User: The target is a cupin type-2 domain-containing protein from Halobacteria.

Target sequence: MEEVPQAACETVEAVDGVHLTQMAVGEEMSVQQFHIDPGAAVPEHSHRHEQVGYVVKGTFTFHVNGEEYVIGPGDSYVVPSEEPHEARNDGEEPVRGIDVFSPPRPNPDWQD

Starting binder: QSLREATEDFFARFAAARGFDRSSPAFQRIVSFAKSGGSEDGGRFQELFRDLLREAGQFDPDTASYEFLRFYGAFERALREAEAASR

Predicted structure:
């Protein structure tokens, strides 16, 4: 067992208002904490990792293949590998939750 | 500063930071796309970004999508700063 306290993790503001914290990374999966400011959005993108998420606070709005999915506190979602998705906070409160990725989605080694 | 100039300046700095060949087809395609205002199409922008990484031998399927998000955020910030400075 290895504990990964939030205090030991780096939070990155990948896009303005989108705060991502890479946390525990295992051999088969990783967990990322997110905090999305009101009005902020993760632009449409895809990744090889299957993504399973859970919303703790706020209302997280996904746009996927022309459909809108509104995820509230206590609800979960799955994004299949390589499925393009945009995720937005169209509300007035922060959106907080976690995403679990398989295979693990580590932080890249950036030089910028 | 115009948005076109800000786009060119951003990609010049990005190429210098990452060691991209500015004359390469993949580099020219993503710059042209961004200058045309196409960056609002995130899916297409990501595909051009992946092509650039592949051409440069820098593509890692485990990290590339996260790299795209940070690239996108930095680009959007650069455009916002240029627009604010021209007011």
């Amino acid at each position: 067992m290895e504990e990964v306290p939030q205090a030991a993790c780096e939070t990155v503001e990948a896009v303005d208002g989108v705060h991502l914290t890479q946390m525990a990374v295992g051999e088969e999966m990783s967990v990322q904490q997110f905090h999305i400011d009101p009005g902020a959005a993760v632009p449409e993108h895809s990744h090889r990792h299957e993504q399973v998420g859970y919303v703790v606070k706020g209302t997280f709005t996904f746009h996927v293949n022309g459909e809108e999915y509104v995820i509230g506190p206590g609800d979960s979602y799955v994004v299949p590998s390589e499925e393009p998705h945009e995720a937005r906070n169209d509300g007035e409160e922060p959106v907080r939750g976690i995403d679990v990725f398989s295979p693990p989605r580590p932080n890249p080694d950036w030089q910028d | 500063q115009s948005l076109r100039e800000a786009t060119e300046d951003f990609f010049a700095r990005f190429a210098a930071a990452r060691g991209f060949d500015r004359s390469s087809p993949a580099f020219q395609r993503i710059v042209s796309f961004a200058k045309s205002g196409g960056s609002e199409d995130g899916g297409r922008f990501q595909e051009l970004f992946r092509d650039l990484l592949r051409e440069a031998g820098q593509f890692d399927p485990d990290t590339a999508s996260y790299e795209f998000l940070r690239f996108y955020g930095a680009f959007e910030r650069a455009l916002r700063e240029a627009e604010a400075a021209s007011r």

Advisor: All structures and binding changes discussed here are computational predictions, not measurements.

User: What does L69V do to the binder?

Advisor: It is computed to be strongly unfavorable. L69, in the binder's fourth helix, rests against target V42, P43 and H45, and with valine there is no reliable bound pose. Valine is also hydrophobic, but it is shorter and less suited to a helix, so this site probably depends on leucine's particular shape. The starting binder remains the parent sequence.

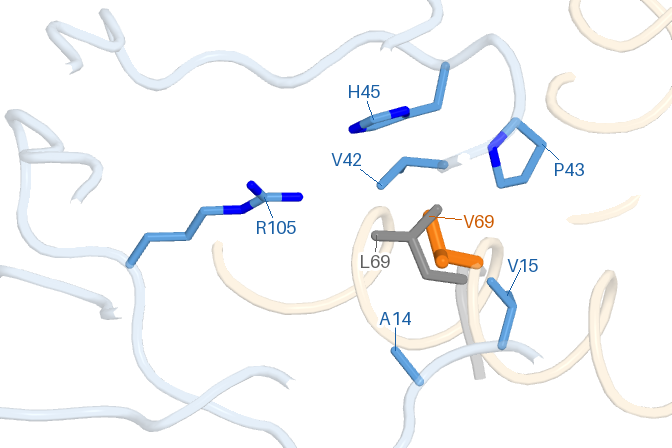
L69V near target V42, P43 and H45, with the old side chain in gray, the new one in orange and target residues in blue. In every panel, a dashed line is a polar contact in that particular model; the discussion ignores those that don't recur across predictions.

User: What about R80N, further along that helix?

Advisor: That is computed to be neutral. Binder R80 forms a salt bridge with target D16, which the shorter, uncharged asparagine only grazes. Elsewhere, binder D62 picks up target P106. The salt bridge seems to contribute little, perhaps because water competes for both charges. The parent sequence keeps R80.

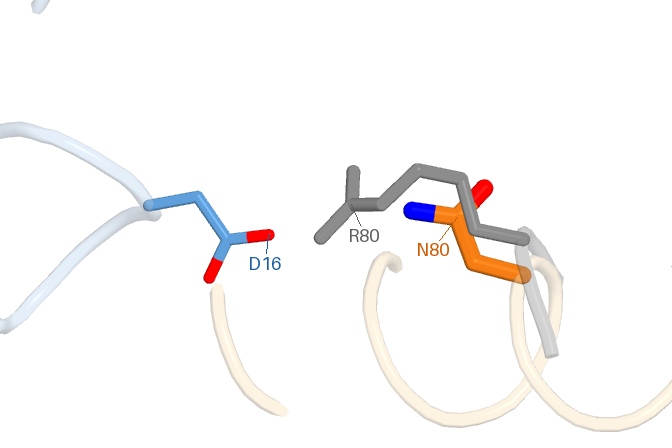
R80N beside target D16.

User: How does E67D fare?

Advisor: The computed effect is negligible, and E67 stays. This residue of the binder's fourth helix lies against target P108 and W110. Aspartate keeps the charge but is one carbon shorter and makes no consistent contact, while binder D62 again reaches target P106. The glutamate's contacts appear dispensable.

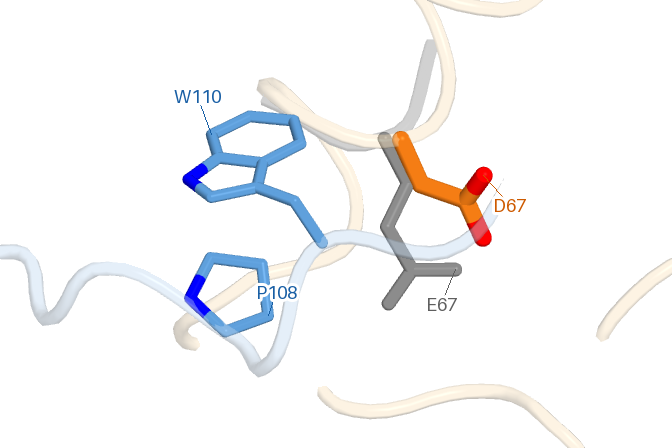
E67D with target P108 and W110.

User: And R70N?

Advisor: It is computed to make little difference. Binder R70, also in the fourth helix, stretches across target V12, A14 and W110. Asparagine keeps only W110, while binder Y66 gains target Q32 and P106. Those gains may offset the loss, or a charged side chain may get little from this largely nonpolar patch anyway. The mutation is not kept.

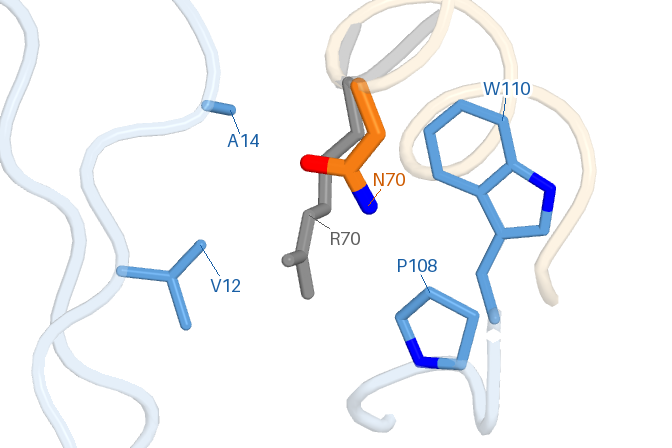
R70N with target V12, A14, P108 and W110.

User: What happens with T63V?

Advisor: Binding is computed to be essentially unchanged, so the parent sequence keeps T63. This threonine, in the loop before the binder's fourth helix, touches target P108. Valine has nearly the same shape, with a methyl replacing the hydroxyl, and touches both P106 and P108. The hydroxyl does not seem necessary.

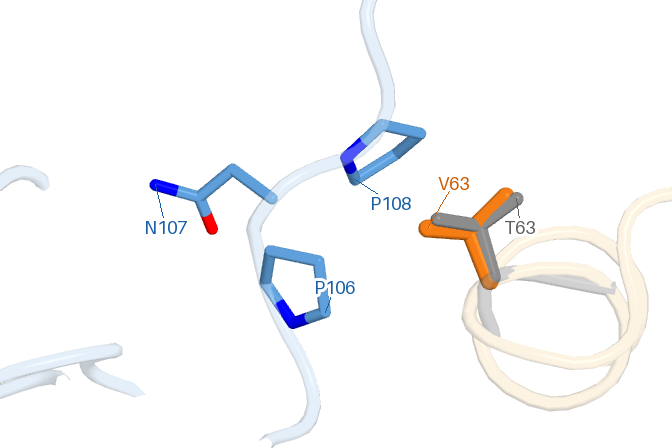
T63V near target P106, N107 and P108.

User: What does the round with R70L show?

Advisor: This mutation is computed to be favorable. Where arginine met target V12, A14 and W110, leucine meets A14, P108 and W110. Binder F14 also gains target W110, binder T63 gains target P106, and binder Y72 gains target V15. Two polar contacts disappear: binder G43's backbone hydrogen bond to target E44, and binder R77's salt bridge to target D16.

The likely explanation is that leucine covers this nonpolar surface without bringing along a polar group, as arginine and asparagine both do. R70L joins the parent sequence.

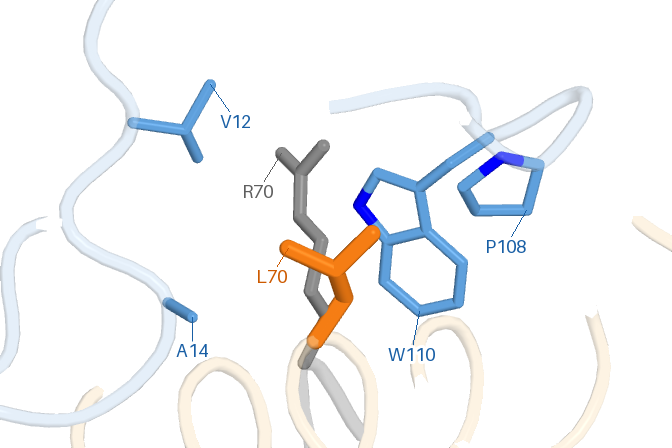
R70L with target V12, A14, P108 and W110.

User: How about G42A, in the binder's third helix?

Advisor: G42A is computed to be favorable and is carried forward with R70L. The glycine only brushes target E44, and alanine brushes P43 and E44. Meanwhile, binder F14 loses target W110 and binder Y72 loses target V15, so the contacts do not explain the gain. Alanine may steady the helix better than flexible glycine while taking up little extra room.

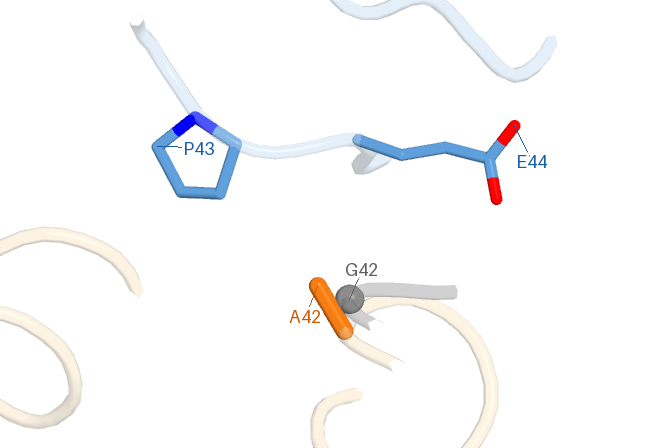
G42A beside target P43 and E44.

User: What is the effect of T63N?

Advisor: It is computed to be unfavorable, and T63 stays. In the current parent sequence, threonine touches target P106 and P108, and so does asparagine, so the contacts alone give no reason. Since valine was tolerated, these proline rings may prefer a compact, branched neighbor to a polar amide.

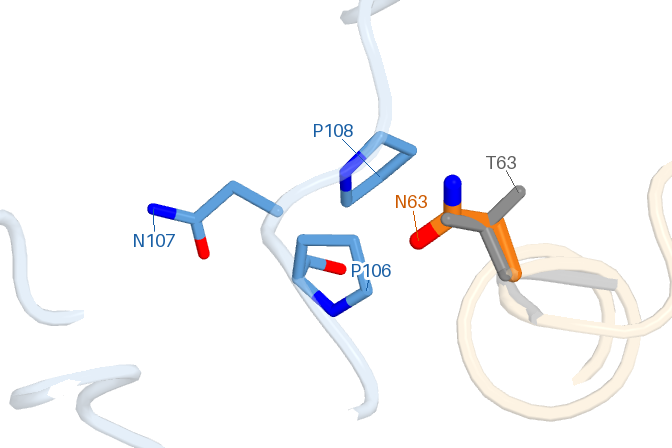
T63N near target P106, N107 and P108.

User: What about L69F?

Advisor: The change is computed to be highly unfavorable. Leucine's fit against target V42, P43 and H45 gives way to a complex with no dependable pose. Both the smaller valine and the larger phenylalanine fare badly, which suggests a snug site where being hydrophobic is not enough. The parent sequence retains L69.

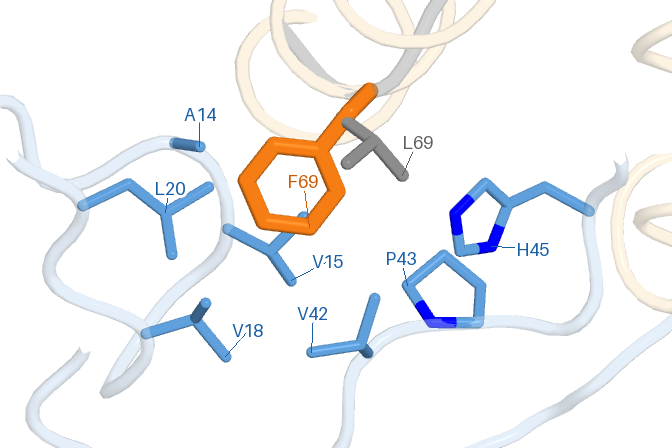
The L69F variant laid onto the earlier design's pose, with target residues including L20, V42, P43 and H45.

User: And D62Y, in the loop before the fourth helix?

Advisor: A strongly unfavorable effect is computed. Binder D62 makes a salt bridge with target R48 and a backbone hydrogen bond to target H49. Tyrosine replaces these with packing against R48, H49 and P103. Binder P61 gains target R48, but binder T63 loses target P108 and binder S65 loses its hydrogen bond to target R105.

The small, acidic aspartate probably anchors this loop, and a bulky neutral ring seems to unsettle its neighbors too. Unlike the salt bridge at binder R80, this one may matter a great deal. D62 stays.

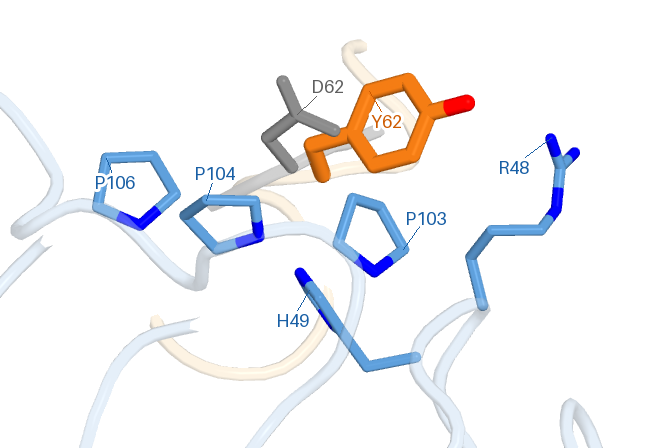
D62Y with target R48, H49, P103, P104 and P106.

User: How does L70Q compare with the parent sequence?

Advisor: It is computed to be unfavorable, so leucine is retained. Binder L70 now lies against target A14 and W110. Glutamine keeps only A14, and binder Y66 loses target Q22. Glutamine is close to leucine in size, which supports the inference that this patch prefers a nonpolar side chain.

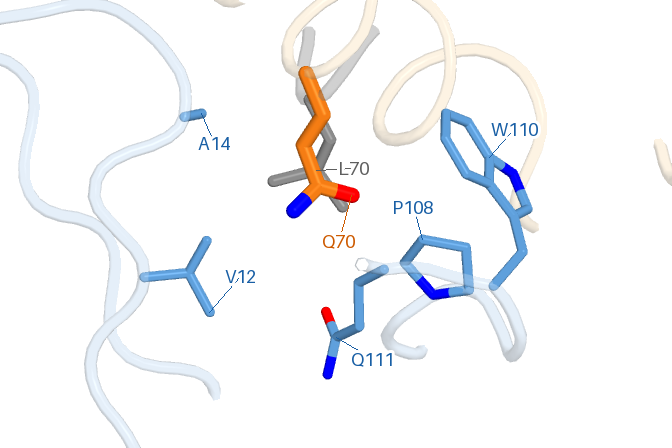
L70Q with target V12, A14, P108, W110 and Q111.

User: What does A42K do?

Advisor: A42K is computed to be very unfavorable and is dropped. Binder A42 makes only glancing contact with target P43 and E44, yet with lysine the binder has no convincing pose. A positive charge near E44 might look attractive, but the spot may simply lack room for a long side chain. That would fit with glycine being tolerated and alanine preferred.

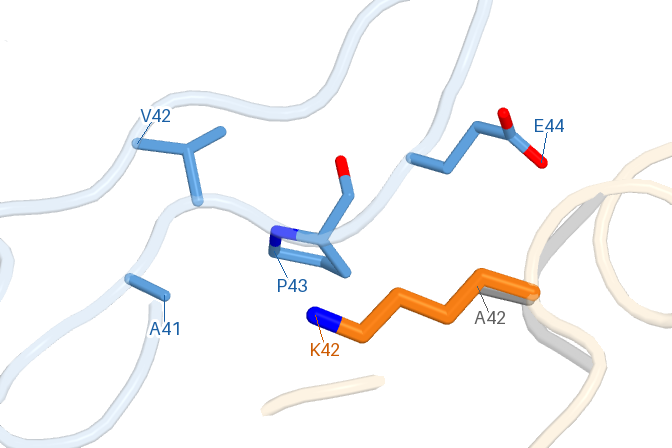
The A42K variant laid onto the earlier design's pose, with target A41, V42, P43 and E44.

User: What about E67R?

Advisor: Reversing the charge is computed to be neutral. Binder E67 sits against target P108 and W110 and, in this parent sequence, hydrogen bonds to W110. Arginine keeps the packing without the bond. Binder F14 gains target W110, while binder Y66 loses target Q22. With aspartate also tolerated, neither charge nor length seems decisive here. E67 stays.

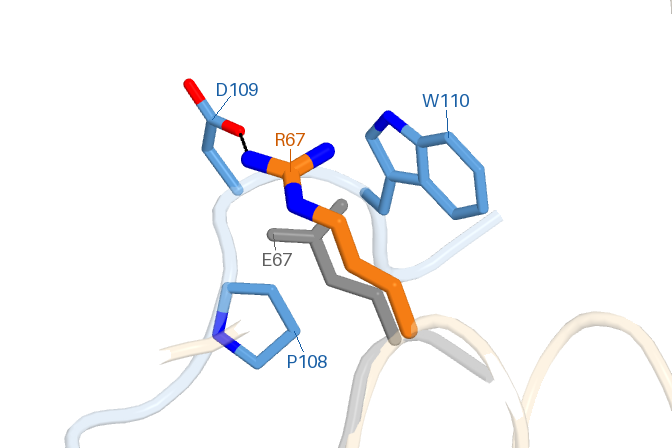
E67R near target P108, D109 and W110.

User: And Y72F?

Advisor: No meaningful change is computed, and the parent sequence keeps Y72. This tyrosine in the binder's fourth helix rests on target P43, as does phenylalanine. Aromatic rings sit well against proline, so the ring presumably supplies the contact and the hydroxyl adds little.

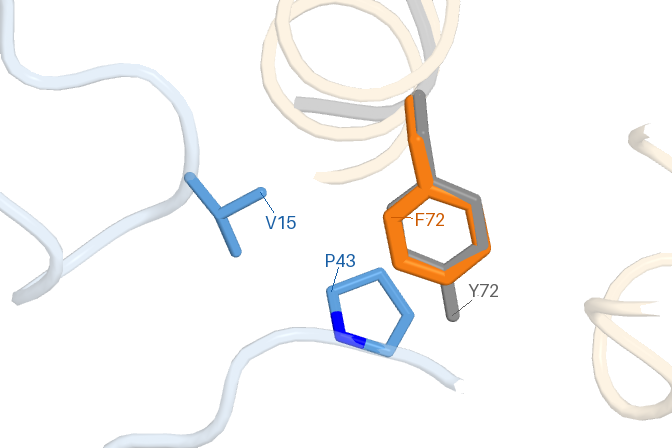
Y72F with target V15 and P43.

User: How does G43L fare?

Advisor: It is computed to be favorable. Binder G43, in the third helix, hardly reaches target E44, whereas leucine settles against E44, H45 and P84. Binder Y72 also regains target V15. Leucine probably fills space that glycine left empty, and it suits a helix better too. Neighboring positions can differ sharply: binder position 43 accepts a large side chain, while position 42 seems to need a small one. G43L enters the parent sequence.

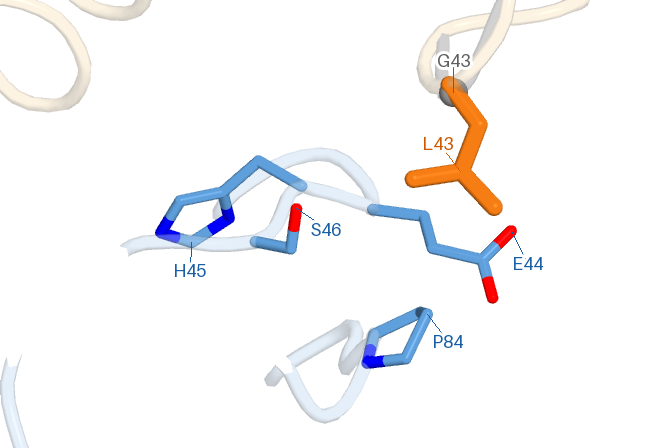
G43L with target E44, H45, S46 and P84.

User: What does S2T do?

Advisor: It is computed to have no appreciable effect. Binder S2 lies in a loop at the start of the chain, and neither serine nor threonine makes lasting contact with the target. A conservative swap there would be expected to matter little, and it is not kept.

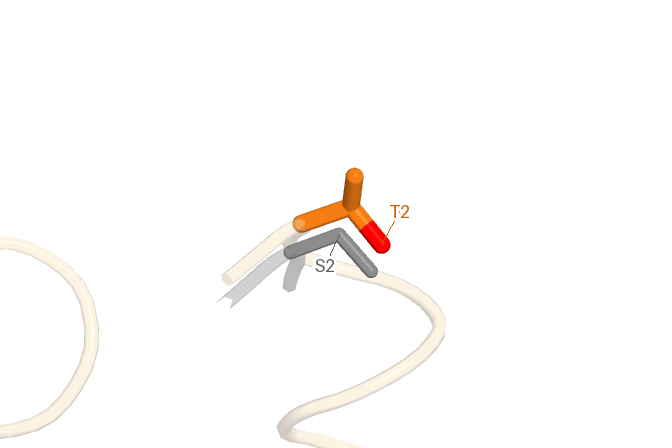
S2T, with no target residue close enough to be drawn.

User: Which design comes out best overall?

Advisor: The one combining G42A, G43L and R70L. It is computed to be far more favorable than the starting binder, and its interface is predicted with confidence.

Final sequence: QSLREATEDFFARFAAARGFDRSSPAFQRIVSFAKSGGSEDALRFQELFRDLLREAGQFDPDTASYEFLLFYGAFERALREAEAASR

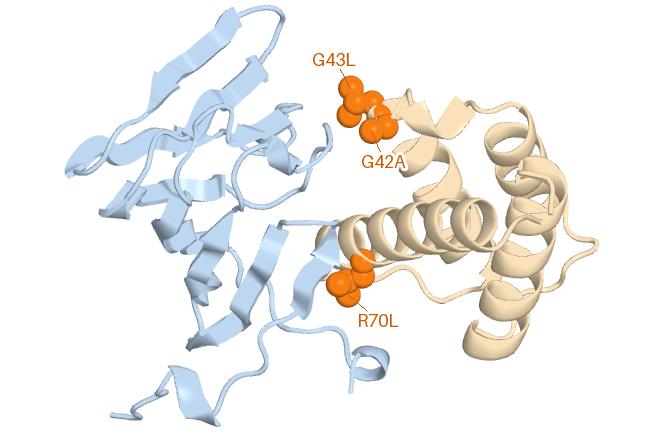
The whole final complex, with the target in pale blue, the binder in pale orange and side chains that differ from the start as orange spheres.

User: What does this target want from a binder?

Advisor: The predictions favor well-fitted nonpolar side chains backed by a polar anchor. On the binder, that means leucine at 69 against target V42, P43 and H45, leucine at 70 against target A14 and W110, and leucine at 43 against target E44, H45 and P84. They also favor aspartate at binder position 62, facing target R48 and H49, a small alanine at 42, and threonine or valine at 63 beside the target's prolines.

Other binder residues contribute contacts but were not varied, so their importance is untested. Q46 and R50 hydrogen bond to target S46, R50 pairs with target E82, and S65 bonds to target R105. Y66 lies among target L20, Q22, R105, N107 and P108, F68 meets target H45, and R18 meets target W110.

Binder positions 2, 67 and 80 tolerate the substitutions tried, and either aromatic ring serves at 72. The predictions argue against polar amides at 63 and 70, and most strongly against resizing L69, putting a long side chain at 42, or trading the acidic D62 for a bulky ring.